# Designing a minibinder against a Mailhella flavodoxin family protein

The target was a flavodoxin family protein from Mailhella: MRVCVVYSSRTGNTRVVGEHLAGCLQLPLFRVQDASTDYDCFILGFWTWRGGPDEAMASFMRRLYGKSVFFFGTMVAGPDSALAERCAERARALLEKGRCRVLGHFFCRGKMDERQLEKSTHPLTPERMTRIRLASTHPDEYDLRYAERCVCEALFPARSFCSAERGVSAP

The starting minibinder was: QRPPGDRPPIYDARLMLLAWQLQDYRPSDPQGQEILRRLRELMASAGARHREIAREAARVIEEFERQ

In silico complex, binder last:
Amino acid sequence: MRVCVVYSSRTGNTRVVGEHLAGCLQLPLFRVQDASTDYDCFILGFWTWRGGPDEAMASFMRRLYGKSVFFFGTMVAGPDSALAERCAERARALLEKGRCRVLGHFFCRGKMDERQLEKSTHPLTPERMTRIRLASTHPDEYDLRYAERCVCEALFPARSFCSAERGVSAP
Amino acid sequence: QRPPGDRPPIYDARLMLLAWQLQDYRPSDPQGQEILRRLRELMASAGARHREIAREAARVIEEFERQ
């Protein structure tokens, strides 16, 4: 099984996660513009655009046929949002058109692009400002560690990473 | 909603990825020999702190070299 990490990033949020995963797992890392489809398993990272993967990553996903895929993404709204749910559904749908096996996914918050904020017609409600503030320090160290765990559990489900953290038991 | 700060065993993950990649090669392949080199590095860096990982790496190397 040949495995690689491919990322699409505009402001660096997704690049940070992709670089971390490739570095700690010692996997090849590519920008989406430079990536080959000649791998068996892909760890794909994108920023969110209009409720789905960004256009560059969406285009790459459409070229995958019969591959194993784990995907991750970054968004201001965070991983428990309706946006995250819709984005996961759309990413899965793109990959399933090529009969890819979706192994799992991971989302985390990513910093707001100040340029998008200046162009936005949406009001800066207290709730929106809270989301922007929550996202301003992400991706953080805990996001990166959780991404590692999600990838490992998705790739090797028979291996007990969480419950067998080398003799550590939950209280 | 954030998971605990516990780090997944990086040595476990690296070991599993190297073993998974070896499935494509035989001992005569240069790519297989490079992966063995990385397994030996993993075994050395795991050391006494991760003895089970080091032992498993040794078994993976041994099984591959028997082919």

Nothing was tested in the lab; all structures and effects on binding are a model's predictions.

## The start of helix 1 and the flank near target Arg159

The first trial, P9M, greatly increased predicted affinity. The starting binder had no reliable placement on the target, but its new Met9, in helix 1, lay against target Glu148, Arg149, Cys152 and Phe161. Methionine's long, flexible side chain probably reached nonpolar surface that proline's compact ring could not. This design became the running best.

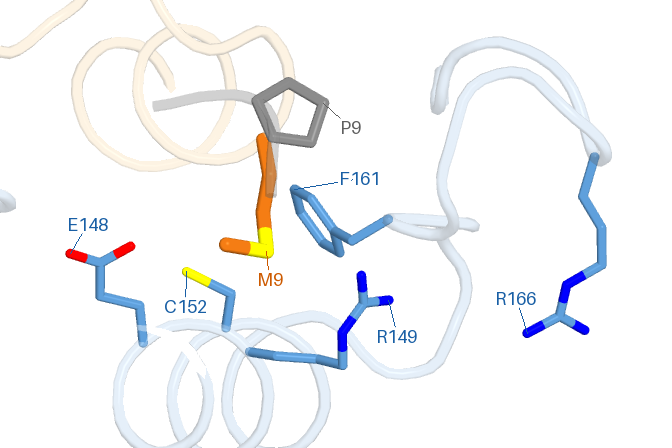
P9M near target Glu148, Arg149, Cys152 and Phe161, with the old side chain in gray, the new one in orange and target residues in blue. Each close-up shows one of several predicted models, with close polar atoms joined by dashes; only those that persist from model to model count as bonds in the text.

R49K left predicted affinity about the same and was not kept. Binder Arg49, in a loop, had only grazed target Val168, and lysine made no lasting contact, so there was apparently little to lose.

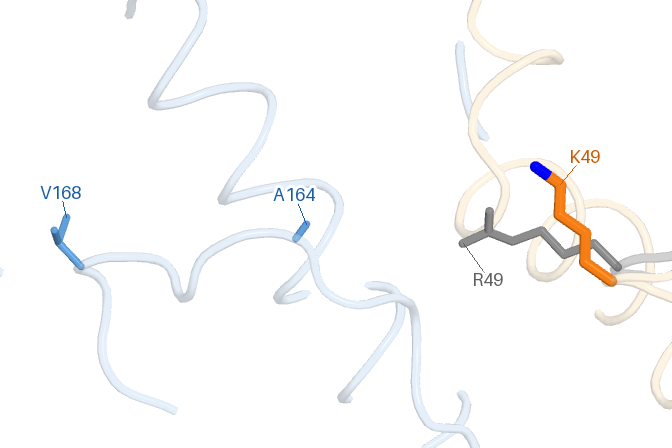
R49K near target Ala164 and Val168.

With I53V, the design ranked better and became the running best. In binder helix 3, Ile53 had rested against target Arg159, which the shorter valine hardly reached. Binder Glu52 gained a salt bridge to that arginine, while binder Arg7 stopped packing against target Arg145. The smaller side chain may have let its neighbors settle more favorably.

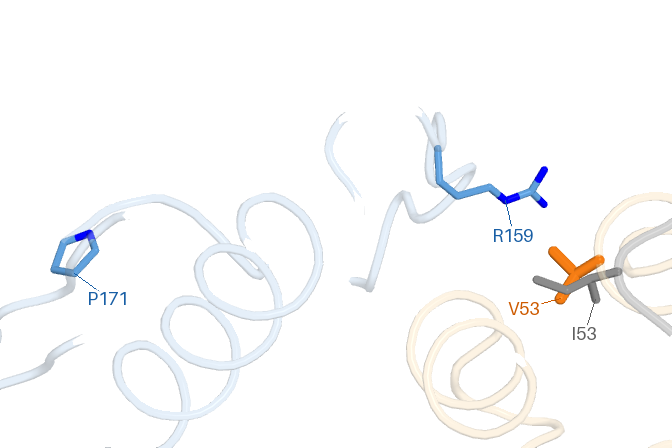
I53V near target Arg159 and Pro171.

## Helix 1 and the loop leading into it

R2E, L17Y and D24N together sharply decreased predicted affinity. Binder Leu17 had nestled against target Leu25, Leu27 and Phe156, binder Asp24 had hydrogen-bonded to the backbone of target Met1, and binder Arg2 had no stable partner. The variant could not be placed with confidence and was dropped. Tyrosine may have been too bulky and polar for the leucine's site, although the trial did not isolate it.

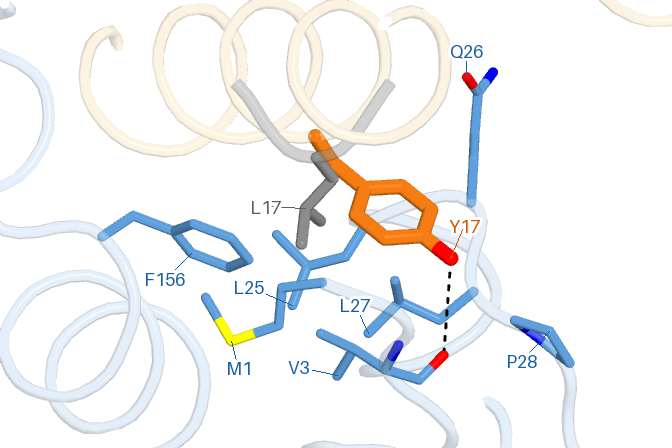
L17Y near target Val3, Leu25, Leu27 and Phe156.

M9A ranked far worse than the running best. In place of methionine's broad packing, alanine only brushed target Cys152. The binder also shifted, and its Glu52 lost the bridge to target Arg159. Since alanine suits a helix well, the earlier gain probably depended on methionine's reach and not merely on removing proline.

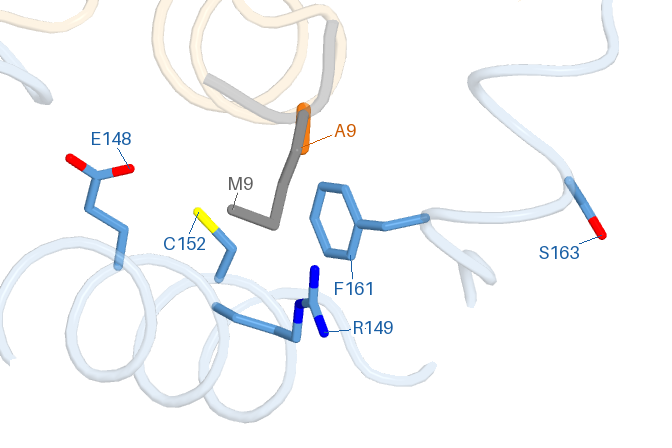
M9A near target Glu148, Arg149, Cys152 and Phe161.

The combination of Q1T, R2T and D24M ranked about level with the running best and was set aside. Binder Met24 packed against target Met1, giving up aspartate's hydrogen bond but removing a negative charge close to target Asp40. Both threonines made new, faint contact with target Arg145, and binder Pro4 and Arg7 gained packing on target Cys24 and Arg145, respectively. The binder's Glu52 bridge was lost, and the gains and losses may have canceled.

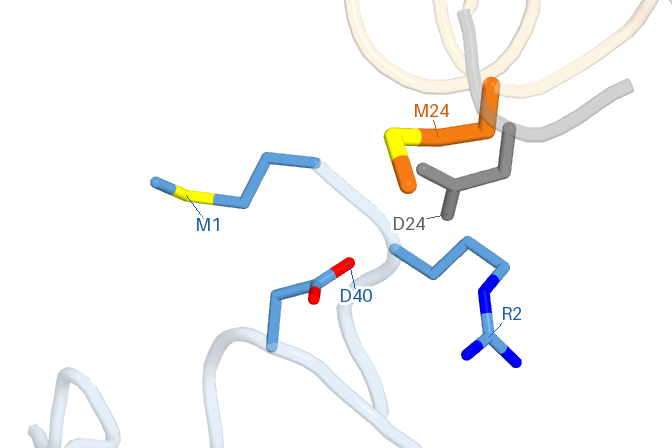
D24M near target Met1, Arg2 and Asp40.

R7D, M9R and M16V were expected to reduce affinity greatly. Binder Arg7 had formed a salt bridge with target Glu148, which aspartate only skimmed. Binder Arg9 lay against target Cys152 and Glu153, leaving most of methionine's partners, while binder Val16 kept target Phe156 and Phe161 but lost Arg159. The binder moved and its Glu52 bridge broke. A charge at position 9 plausibly suited that surface poorly, but any of the mutations could have contributed.

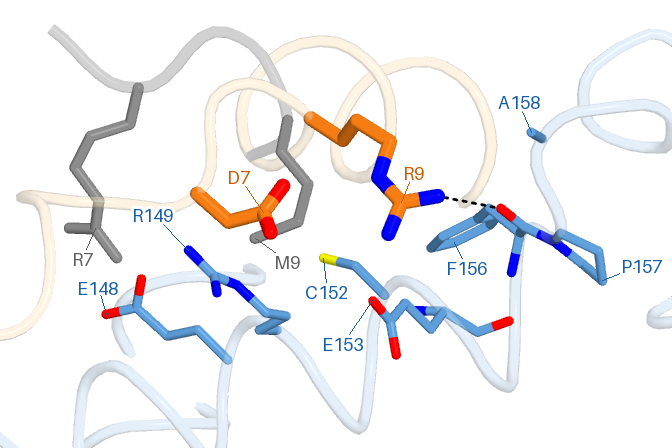
M9R and R7D near target Glu148, Arg149, Cys152 and Glu153.

R7Y alone decreased predicted affinity. The binder's loop arginine had paired with target Glu148, though it also sat near the like charge of target Arg145. Tyrosine only glanced off target Arg149, and the binder's Glu52 bridge disappeared too. The aromatic ring apparently offered little in return.

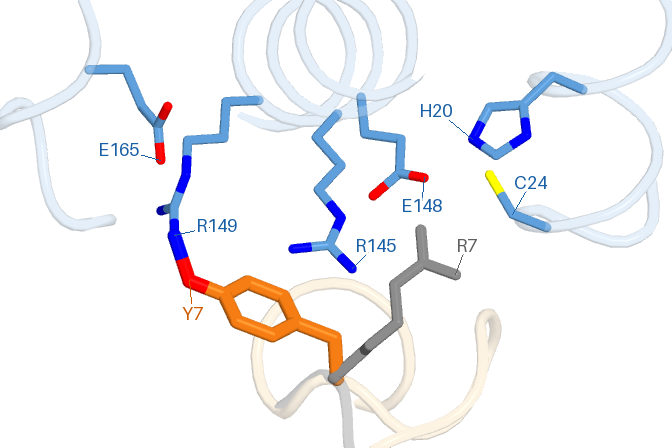
R7Y near target Arg145, Glu148 and Arg149.

The next trial, R7S, also ranked worse. The short, neutral serine scarcely reached target Glu148, and no contact was lost elsewhere. In this version of the binder, then, the salt bridge from Arg7 seemed to outweigh its repulsion from target Arg145.

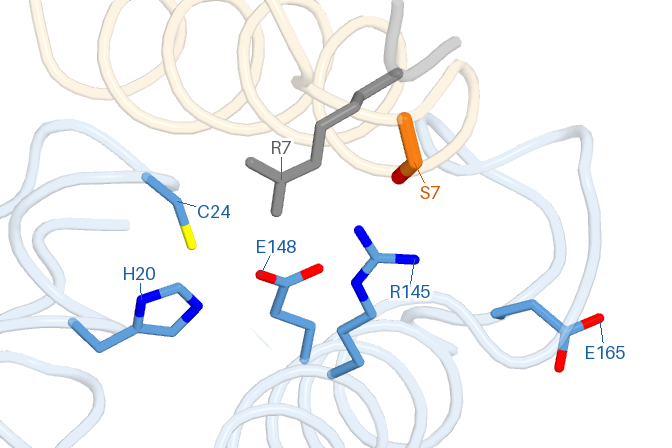
R7S near target Cys24, Arg145 and Glu148.

After I10K, predicted affinity decreased steeply. Binder Ile10 had packed against target Cys24 and Glu148, and with lysine the model found no dependable binding arrangement. A nearby glutamate can make lysine look attractive, but burying a charge is costly, and this site probably needed nonpolar packing.

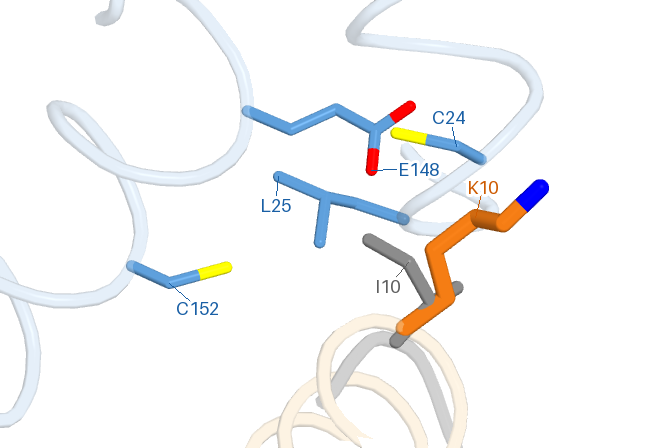
I10K near target Cys24, Leu25, Glu148 and Cys152.

W20Y made little difference to the ranking and was not adopted. Binder Trp20 had covered target Met1, Val3, Leu155 and Phe156. Tyrosine retained Met1 and Phe156, along with the backbone-to-backbone hydrogen bond to Met1, so a smaller aromatic ring seemed sufficient. The binder's Glu52 bridge vanished without an evident penalty, suggesting that it was dispensable.

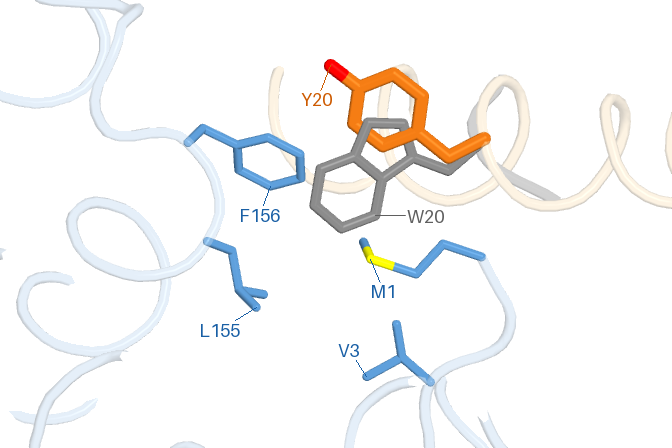
W20Y near target Met1, Val3, Leu155 and Phe156.

D6V, M16L and S45A were expected to enhance affinity, and all entered the running best. Binder Leu16 kept methionine's contacts with target Phe156 and Arg159 but lost Phe161. Binder positions 6, in the loop, and 45, in helix 2, had no persistent target contact before or after. The contacts did not explain the gain, though alanine generally stabilizes a helix better than serine does.

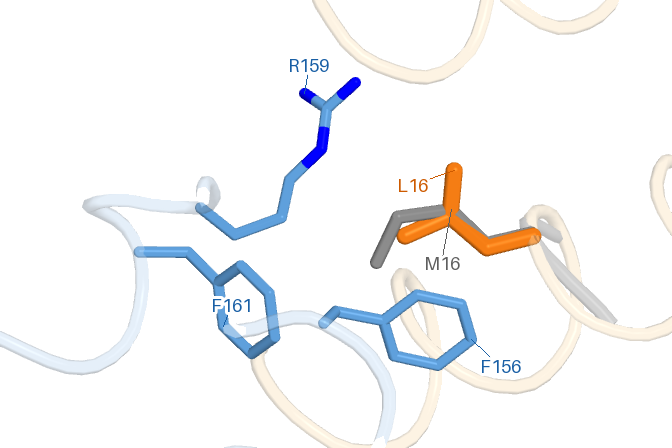
M16L near target Phe156, Arg159 and Phe161.

A trial of I10R, L17Q, D24M and Y25R ranked far worse. No trustworthy complex emerged, so there were no new contacts to inspect. Binder Tyr25 had only brushed target Arg2, and D24M had appeared in a neutral combination. The likelier causes were a charge replacing binder Ile10, as in I10K, and a polar amide replacing binder Leu17 among the target's hydrophobic side chains.

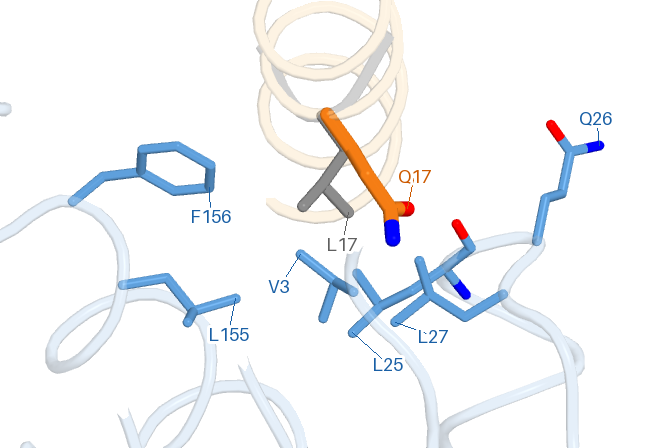
L17Q laid onto the earlier design's pose, near target Leu25, Leu27 and Phe156.

With R7S, L15I, Q21E and Q23K, predicted affinity increased, giving a new running best. Binder Ser7 lost both the bridge to target Glu148 and the proximity to target Arg145. In helix 1, binder Glu21 touched target Met1 and Arg2 only lightly, as glutamine had, and positions 15 and 23 still had no steady partners. These contacts left the gain unexplained. Because R7S alone had ranked worse, either its companions outweighed it or its effect depended on the surrounding sequence.

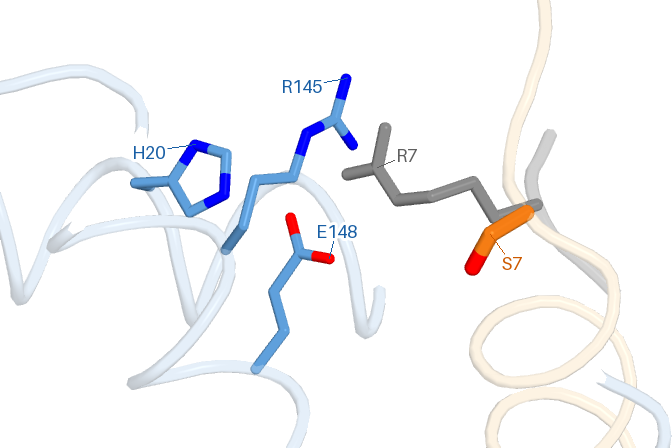
R7S near target His20, Arg145 and Glu148.

## The target's N-terminus and the patch around its Leu25

R2E, E21I, Y25E and E56F produced a large decrease in predicted affinity. The binder's Arg2 had no regular partner, its Glu21 and Tyr25 had grazed the target's N-terminus, and its Glu56, in helix 3, had formed a salt bridge with target Arg159. Phenylalanine could not supply that pairing, which may have mattered, but the variant's placement was too uncertain to tell.

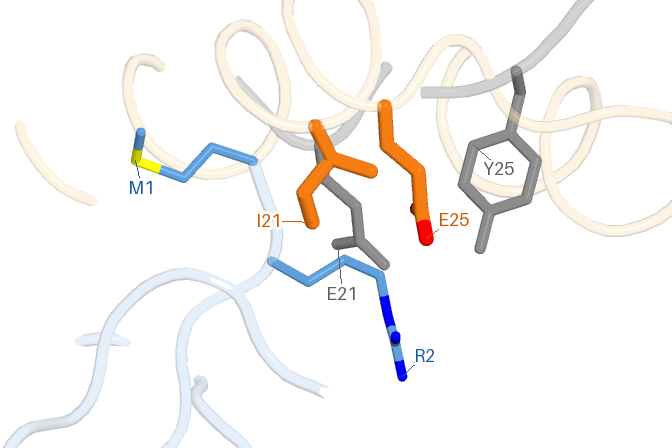
Y25E and E21I laid onto the earlier design's pose, near target Met1 and Arg2.

The design carrying I10R, R14N, L17Y and E21K ranked far worse. Binder Arg14 had hydrogen-bonded to the backbone of target Cys24 and lain along Leu25 and Gln26, a reach that asparagine would probably lack. The mutations also put a charge at binder position 10, a larger ring at 17 and a lysine near target Arg2. With no convincing complex and so many changes, the blame could not be divided.

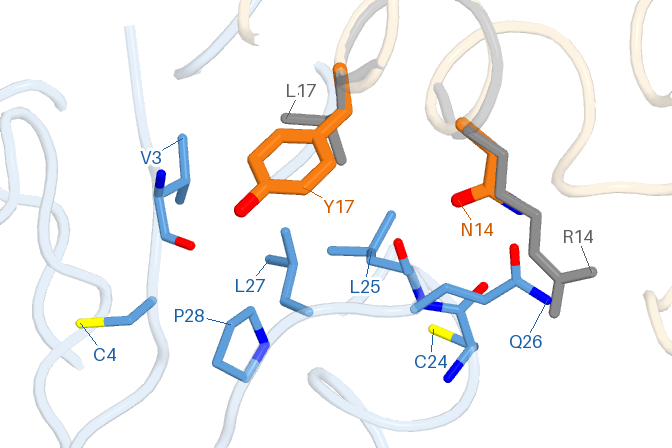
L17Y and R14N laid onto the earlier design's pose, near target Cys24, Leu25, Gln26 and Leu27.

P8M, R14H and D24K were expected to reduce affinity severely, and the model could not settle on a binding position. Binder Pro8 had made no sustained contact, whereas binder Arg14 and Asp24 had each hydrogen-bonded to the target's backbone. Replacing both may have loosened helix 1 at two separate points.

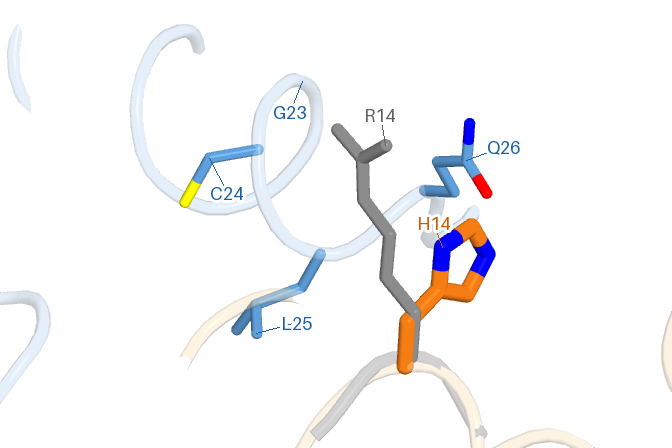
R14H laid onto the earlier design's pose, near target Gly23, Cys24, Leu25 and Gln26.

With R2P, D12A, L17I and W20Q, the design ranked far worse, and its placement became unreliable. Binder Arg2 had no fixed partner, but binder Asp12 had rested on target Phe161, and binder Leu17 and Trp20 had shared the patch around target Val3 and Phe156. Losing the aromatic ring was a plausible cause, though isoleucine's different branching or alanine's short reach could also have contributed.

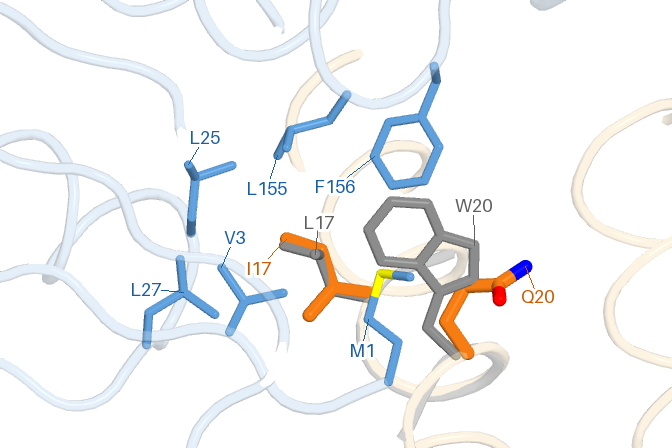
L17I and W20Q laid onto the earlier design's pose, near target Met1, Val3, Leu25 and Phe156.

## The interface as a whole

The best design overall carried D6V, R7S, P9M, L15I, M16L, Q21E, Q23K, S45A and I53V. It ranked far better than the start and had a confidently predicted interface.

Its sequence was: QRPPGVSPMIYDARILLLAWELKDYRPSDPQGQEILRRLRELMAAAGARHREVAREAARVIEEFERQ

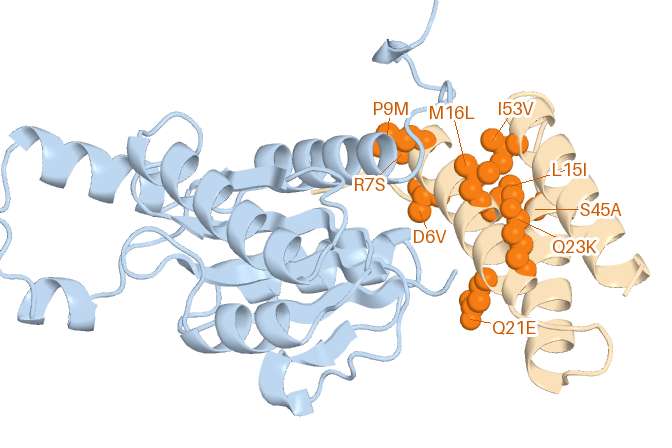
The final complex, with the target in pale blue, the binder in pale orange and side chains that differ from the start as orange spheres.

The predictions favored a binder that presented a largely nonpolar face of helix 1. The clearest preferences were a long hydrophobic side chain at position 9, against target Cys152 and Phe161, and isoleucine over lysine at 10. Position 20 accepted either tryptophan or tyrosine beside target Met1, and helix 3 ranked better with the smaller valine at 53.

Support for binder Leu16 and Leu17 around target Phe156 came only from combined mutations. The same held for binder Asp12 against target Phe161, binder Arg14 at the target's backbone and binder Glu56 opposite target Arg159, while binder Asp24 appeared replaceable in at least one setting. The predictions argued against a small residue at 9 or a positive charge at 10 and, more tentatively, against a charge at 9, polar or bulkier residues at 17, shorter ones at 14 and loss of the aromatic ring at 20.